The target is the bacterial bleomycin resistance protein.

Target sequence: MDFKQSIPALPVVNIAKAVAFYESKMGFKARYQEDGFAILVRNSVDIHLWAACDQSWRYKFWLVFRPISCGAESFLAGTASCRIQVTGIDELYKEMKATGVIYNAETVVEDQSWGHRDFPTLDLHGNLITFYEIVK

Starting binder: SRALRRAKALLRLLKSMPQTPDVKDAIRVAREFIAYAQKPGPKTDEEKESAMHLYDQVLLYEKRYAQ

Structure prediction before any mutation:
């Protein structure tokens, strides 16, 4: 028996808008789409998108006291993270910098002390996707 | 390192904020990552896996509070 891969689930407010974002800016393609759910594919990687509640709390201080220590409290849009292993990470970084999804302007591909070269990106709702390549 | 600099900057910001449960958790995360990054000598595989997770949490908290 051989486990092959897992599929991250990312919460988004609007499935159609999120699919358009992932297709135009991150090179994924929708294999399946409905109002509450989508399946995105790039190469051998699948991502599931789930419709979730919007929490526009970051501009109101009393809303920032909500707990976020784990995903058990809620599956709110923009609150998830995943890591996706790739090859050719420098080419991917150039692609994603050009489409404007890199975490911030100062973000570069970095050699991390845990043996990965990685860089973080944000989707339209702030879900964190870190692309990484394992260093020999 | 850039990762260490980020975690230290985040920690400094968090200490200046009202100490809600979420801010306290962010402080714990930043402190644990800094401790890893400043530990001298080779790291174990378990330490590296934990640090990788902590760094992603540092980035999520940085996004929430510093951006």
């Amino acid at each position: 028996m051989d486990f092959k891969q897992s599929i991250p689930a990312l919460p988004v407010v609007n499935i159609a808008k999120a699919v358009a974002f992932y297709e135009s800016k991150m090179g994924f393609k929708a294999r399946y789409q409905e109002d509450g759910f989508a399946i995105l594919v790039r190469n051998s990687v699948d991502i599931h998108l789930w419709a979730a509640c919007d929490q526009s709390w970051r501009y109101k201080f009393w809303l920032v006291f909500r707990p976020i220590s784990c995903g058990a409290e809620s599956f709110l849009a923009g609150t998830a993270s995943c890591r996706i292993q790739v090859t050719g990470i420098d080419e991917l970084y150039k692609e994603m910098k050009a489409t404007g999804v890199i975490y911030n302007a100062e973000t570069v591909v970095e050699d991390q002390s845990w043996g990965h070269r990685d860089f973080p990106t944000l989707d339209l709702h702030g879900n964190l996707i870190t692309f990484y390549e394992i260093v020999k | 390192s850039r990762a260490l600099r980020r975690a230290k900057a985040l920690l400094r910001l968090l200490k200046s904020m009202p100490q809600t449960p979420d801010v306290k958790d962010a402080i714990r995360v930043a402190r644990e990552f800094i401790a890893y990054a400043q530990k001298p000598g080779p790291k174990t595989d378990e330490e590296k896996e934990s640090a990788m997770h902590l760094y992603d949490q540092v980035l999520l908290y940085e996004k929430r509070y510093a951006q």

All structures and outcomes here are computed by a structural model, so they are plausible predictions that no measurement has verified.

Can you tell me whether the binder holds the target less or more avidly with glutamine in place of its Asp22 and valine in place of its Leu60?

Prediction: Less avidly. Position 22, on the binder's second helix, makes no steady contact either way. Leu60, on the third, packs against the target's Leu128, which the shorter valine only grazes, and the binder's Asp56 loses its contacts with the target's Leu128 and Thr130. Lost reach is a likely cause, though the mutations are not separated.

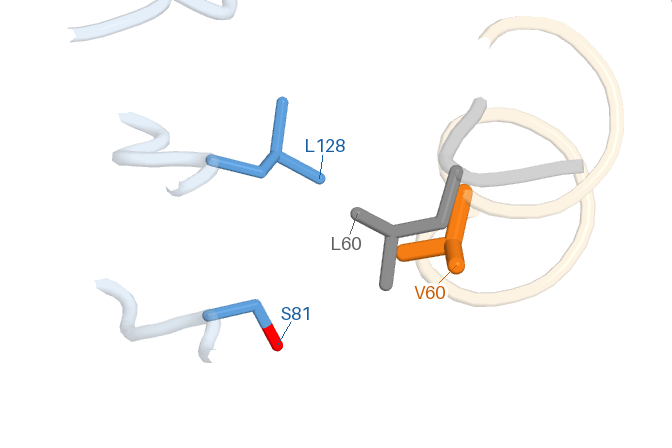
Valine (new, orange) in place of Leu60 (old, gray), with the target's Ser81 and Leu128 in blue. These views use one predicted model apiece and draw its polar contacts as dashes; the description keeps to bonds found in a majority of the models.

What would you expect from isoleucine in place of Ala51?

Prediction: Weaker binding, likely. Both side chains pack on the target's Trp114 from the third helix, but the binder's Phe33 loses that ring, its Tyr36 loses a hydrogen bond to the target's Ser113, and Asp56 leaves Leu128. The branched bulk may displace its neighbors.

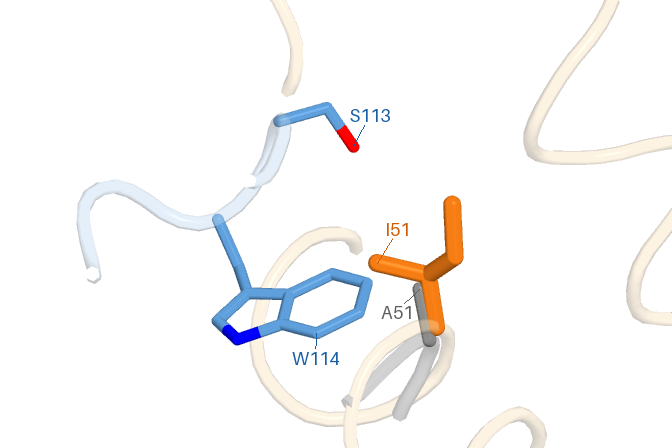
Isoleucine in place of Ala51, with the target's Ser113 and Trp114.

Should lysine in place of Arg2 bind any worse or better than the current lead?

Prediction: No, about the same. Arg2, on the first helix, forms a salt bridge with the target's Glu110. Lysine keeps the packing and the positive charge without the bridge, which therefore seems dispensable.

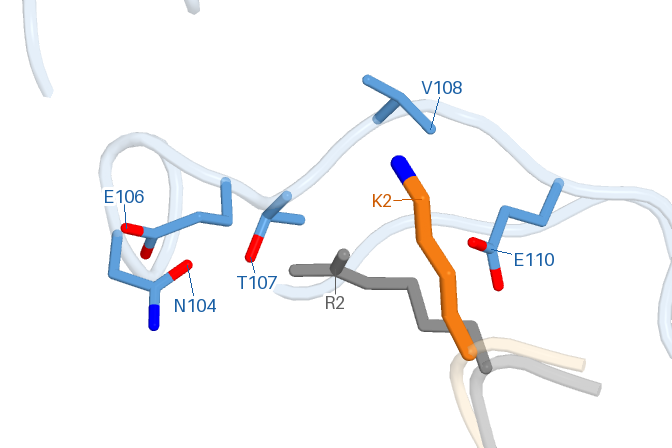
Lysine in place of Arg2, with the target's Asn104, Glu106 and Glu110.

Up, down or flat: binding with valine in place of Asp22 and histidine in place of Asp25?

Prediction: Flat. Neither second-helix position touches the target steadily before or after, which probably explains the indifference. The starting binder remains the current lead.

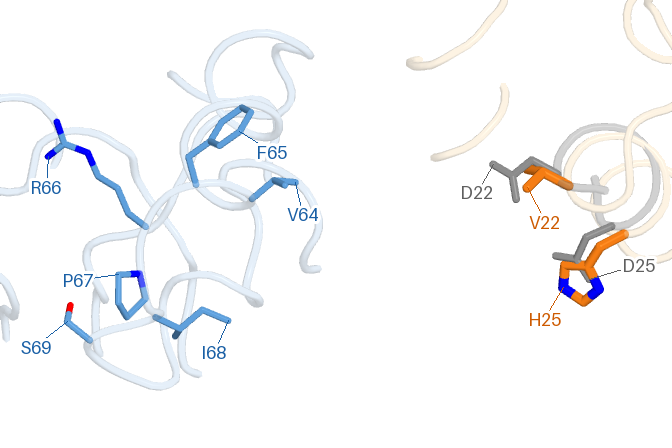
Valine in place of Asp22 and histidine in place of Asp25, with the target's Val64 through Ser69.

Which label suits isoleucine in place of Leu59 with methionine in place of Tyr65: beneficial, detrimental or neutral?

Prediction: Detrimental. Leu59, on the third helix, packs against the target's Tyr103, Pro120 and Leu128, and its backbone hydrogen-bonds to Tyr103. Isoleucine loses that bond and Pro120, while Asp56 loses Leu128 and Thr130. Position 65 makes no steady contact either way, so the suspicion is that isoleucine's earlier branch fits poorly.

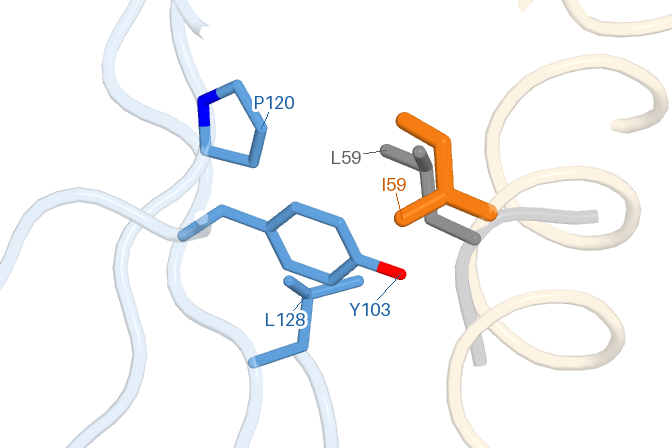
Isoleucine in place of Leu59, with the target's Tyr103, Pro120 and Leu128.

Weaker or stronger: the binder with phenylalanine in place of Leu60 and glycine in place of Lys63?

Prediction: Much weaker, and the model cannot place the binder with confidence. In the current lead, Leu60 rests on Leu128, while Lys63 packs on the target's Leu122 and Gly126 and makes a backbone hydrogen bond to Tyr103. The ring could crowd the site, or glycine could loosen the third helix.

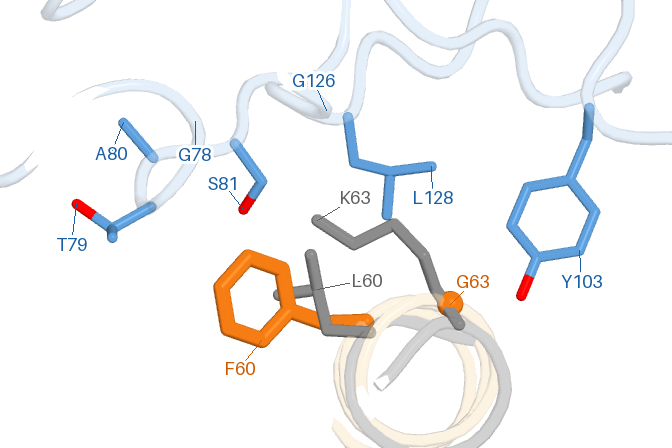
Phenylalanine in place of Leu60 and glycine in place of Lys63, with the target's Tyr103, Gly126 and Leu128.

Does glutamate in place of Asp22, together with alanine in place of Lys63, bind less or more avidly than the current lead?

Prediction: More avidly. Ala63 keeps the backbone bond and the Leu122 contact, and packs on Tyr103 instead of Gly126, although Ala51 eases away from Trp114. Position 22 still makes no steady contact. A small, helix-favoring residue may sit better against Tyr103, but neither mutation is tested alone. Both carry forward into the new lead.

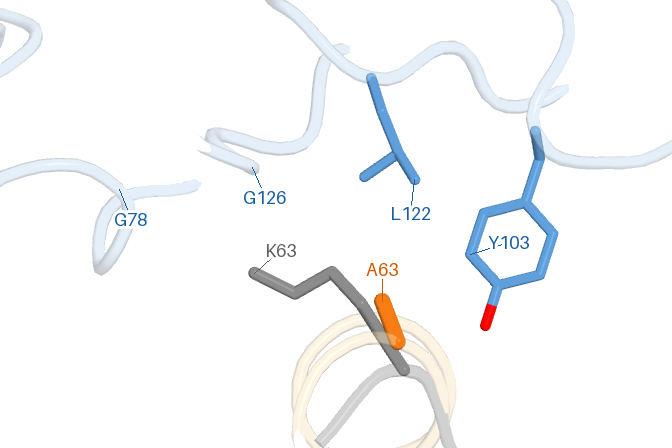
Alanine in place of Lys63, with the target's Tyr103, Leu122 and Gly126.

What would you expect from serine in place of Asp56?

Prediction: Much weaker binding, probably. From the middle of the third helix, Asp56 forms a salt bridge with the target's Arg83, hydrogen-bonds to Thr130 and packs on Leu128. Short, uncharged serine merely brushes Arg83 and Leu128, and the binder's Arg2 also loses contact with the target's Glu106. The carboxylate appears to be an anchor.

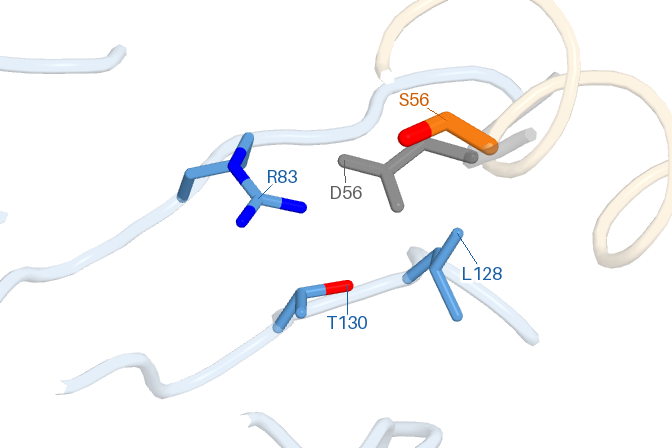
Serine in place of Asp56, with the target's Arg83, Leu128 and Thr130.

Should leucine in place of Arg6, with alanine in place of Leu59, bind worse or better than the current lead?

Prediction: Far worse. Position 6, on the first helix, only skims the target with either side chain. Ala59 keeps the backbone bond and touches Tyr103 and Leu128, but no longer reaches Pro120. An underfilled hydrophobic patch is a reasonable explanation, though losing the arginine may contribute.

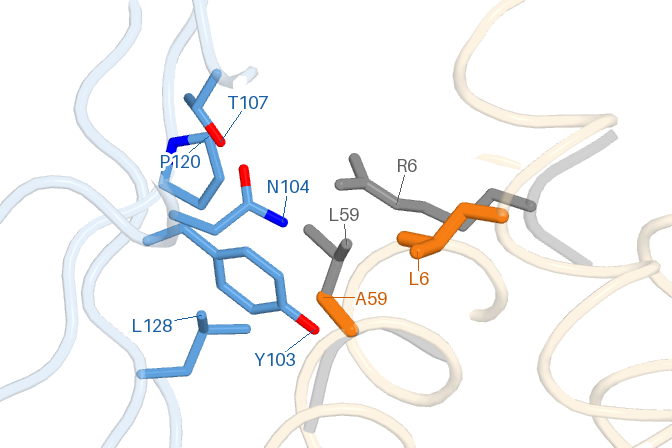
Leucine in place of Arg6 and alanine in place of Leu59, with the target's Tyr103, Asn104, Pro120 and Leu128.

Up, down or flat: binding with leucine in place of Ala51 and lysine in place of Leu59?

Prediction: Sharply down, with no reliable arrangement of the complex. Ala51 hardly meets Trp114 in the current lead, whereas Leu59 nestles among Tyr103, Pro120 and Leu128. Burying a charge there would be costly, but extra bulk at 51 is also suspect after the round with isoleucine.

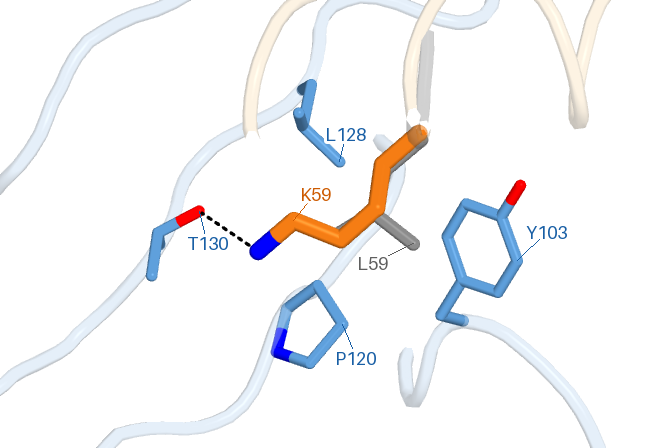
Lysine in place of Leu59, with the target's Tyr103, Pro120 and Leu128.

Beneficial, detrimental or neutral: methionine in place of Leu60?

Prediction: Neutral. Methionine preserves the packing on Leu128 and also reaches the target's Thr79. A flexible nonpolar chain seems an adequate substitute, but the current lead keeps leucine.

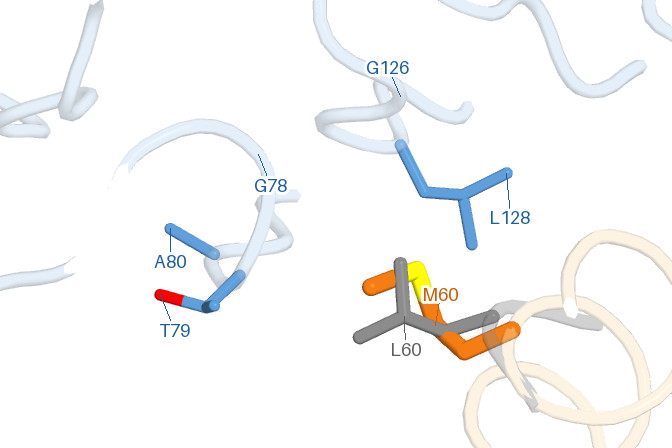
Methionine in place of Leu60, with the target's Thr79 and Leu128.

Weaker or stronger: the binder with leucine in place of Lys48 and arginine in place of Glu62?

Prediction: Much weaker, and the binder's position becomes uncertain. At opposite ends of the third helix, Lys48 lies against Trp114, and Glu62 packs on and hydrogen-bonds to Tyr103. Leucine shortens one side chain and arginine reverses the other's charge, so either could be responsible.

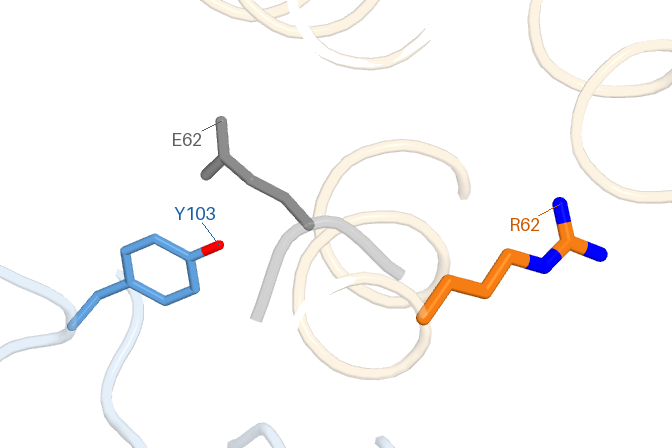
Arginine in place of Glu62, laid onto the earlier design's pose, with the target's Tyr103.

Can you tell me whether leucine in place of Phe33 binds less or more avidly than the current lead?

Prediction: Less avidly. Phe33 reaches from the second helix to pack on Trp114, while leucine makes no steady contact. Ala51 regains Trp114, and Arg2 loses Glu106. The larger aromatic side chain probably covers the tryptophan better in this design.

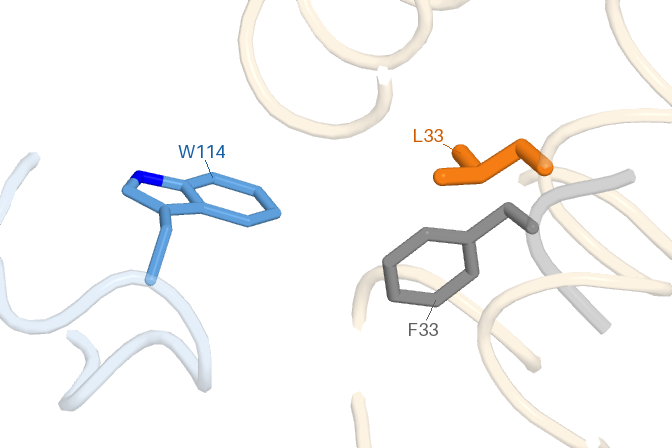
Leucine in place of Phe33, with the target's Trp114.

What would you expect from glutamine in place of Leu60?

Prediction: Much weaker binding, likely. Glutamine still packs on Leu128, so the contacts alone do not explain the drop. Since methionine is tolerated, the trouble may be a polar amide pressed against a nonpolar surface.

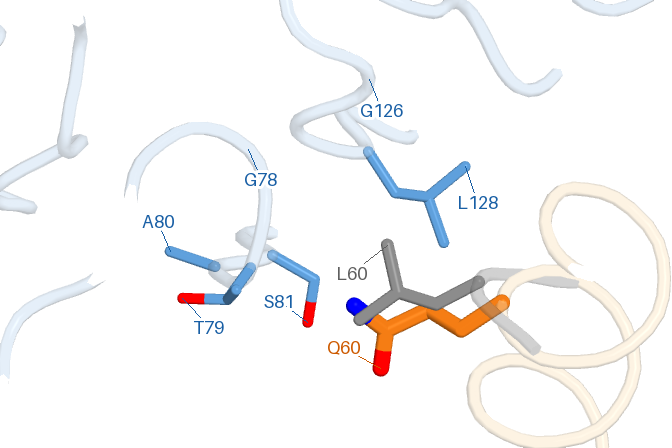
Glutamine in place of Leu60, with the target's Thr79, Ala80 and Leu128.

Should lysine in place of Ala3 bind worse or better than the current lead?

Prediction: Far better. Ala3, on the first helix, makes no steady contact, but lysine hydrogen-bonds to the target's Gln112 and packs on Trp114. Its long chain seems suited to the ring and its charged tip to the polar neighbor. The interface also shifts: the binder's Leu60 now rests on the target's Thr79 and Ala80, and its Arg64 on Thr79, while Phe33 leaves Trp114 and Tyr36 leaves Ser113. This becomes the current lead.

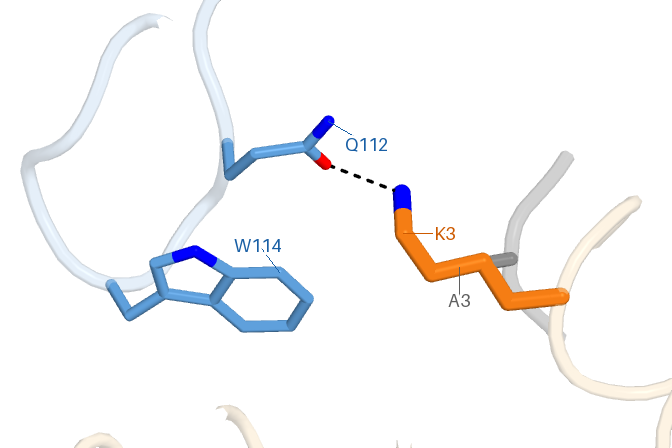
Lysine in place of Ala3, with the target's Gln112 and Trp114.

Up, down or flat: binding with asparagine in place of Tyr55 and methionine in place of Leu60?

Prediction: Down. Asparagine, like tyrosine, touches Trp114 from the third helix, but offers less surface. Met60 keeps Thr79 and Ala80 and adds Leu128, while Asp56 loses its hydrogen bond to Thr130. Methionine was neutral in an earlier lead, which points tentatively to the missing aromatic ring.

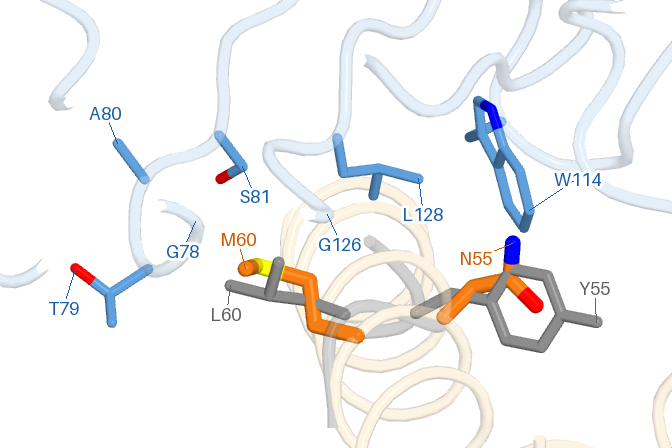
Asparagine in place of Tyr55 and methionine in place of Leu60, with the target's Thr79, Ala80, Trp114 and Leu128.

Which label suits glutamate in place of Lys3: beneficial, detrimental or neutral?

Prediction: Strongly detrimental. Lysine's contacts with Gln112 and Trp114 disappear, and glutamate puts a negative charge near the target's Glu110, where repulsion is likely. Tyr36 recovers its bond to Ser113, apparently to little benefit.

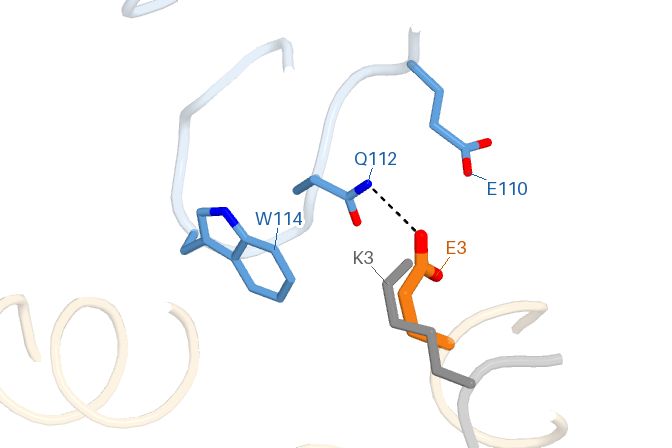
Glutamate in place of Lys3, with the target's Glu110, Gln112 and Trp114.

The best design overall carries lysine in place of Ala3, glutamate in place of Asp22 and alanine in place of Lys63. Its interface is modelled confidently, and it is predicted to bind far better than the starting binder.

Final binder: SRKLRRAKALLRLLKSMPQTPEVKDAIRVAREFIAYAQKPGPKTDEEKESAMHLYDQVLLYEARYAQ

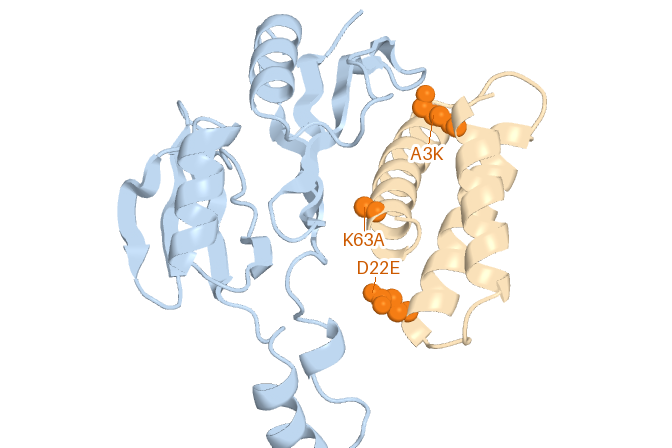
The final complex, with the target in pale blue, the binder in pale orange and the side chains that differ from the start as orange spheres.

So what does this target want? The predictions favor a third helix with aspartate at 56, facing the target's Arg83 and Thr130, and leucine at 59, against its Tyr103, Pro120 and Leu128. Binder position 60 does best with leucine or methionine, while Glu62 and a small Ala63 meet Tyr103. Around the target's Trp114, the favored designs keep the binder's Lys48, Met52 and aromatic Tyr55, and add lysine at 3, which also reaches Gln112. Position 2 accepts arginine or lysine beside Glu110.

The predictions argue against negative charge at 3, leucine at 33, bulk at 51, serine at 56 and glutamine at 60. Replacing Leu59 also looks unfavorable, though that evidence comes only from paired mutations.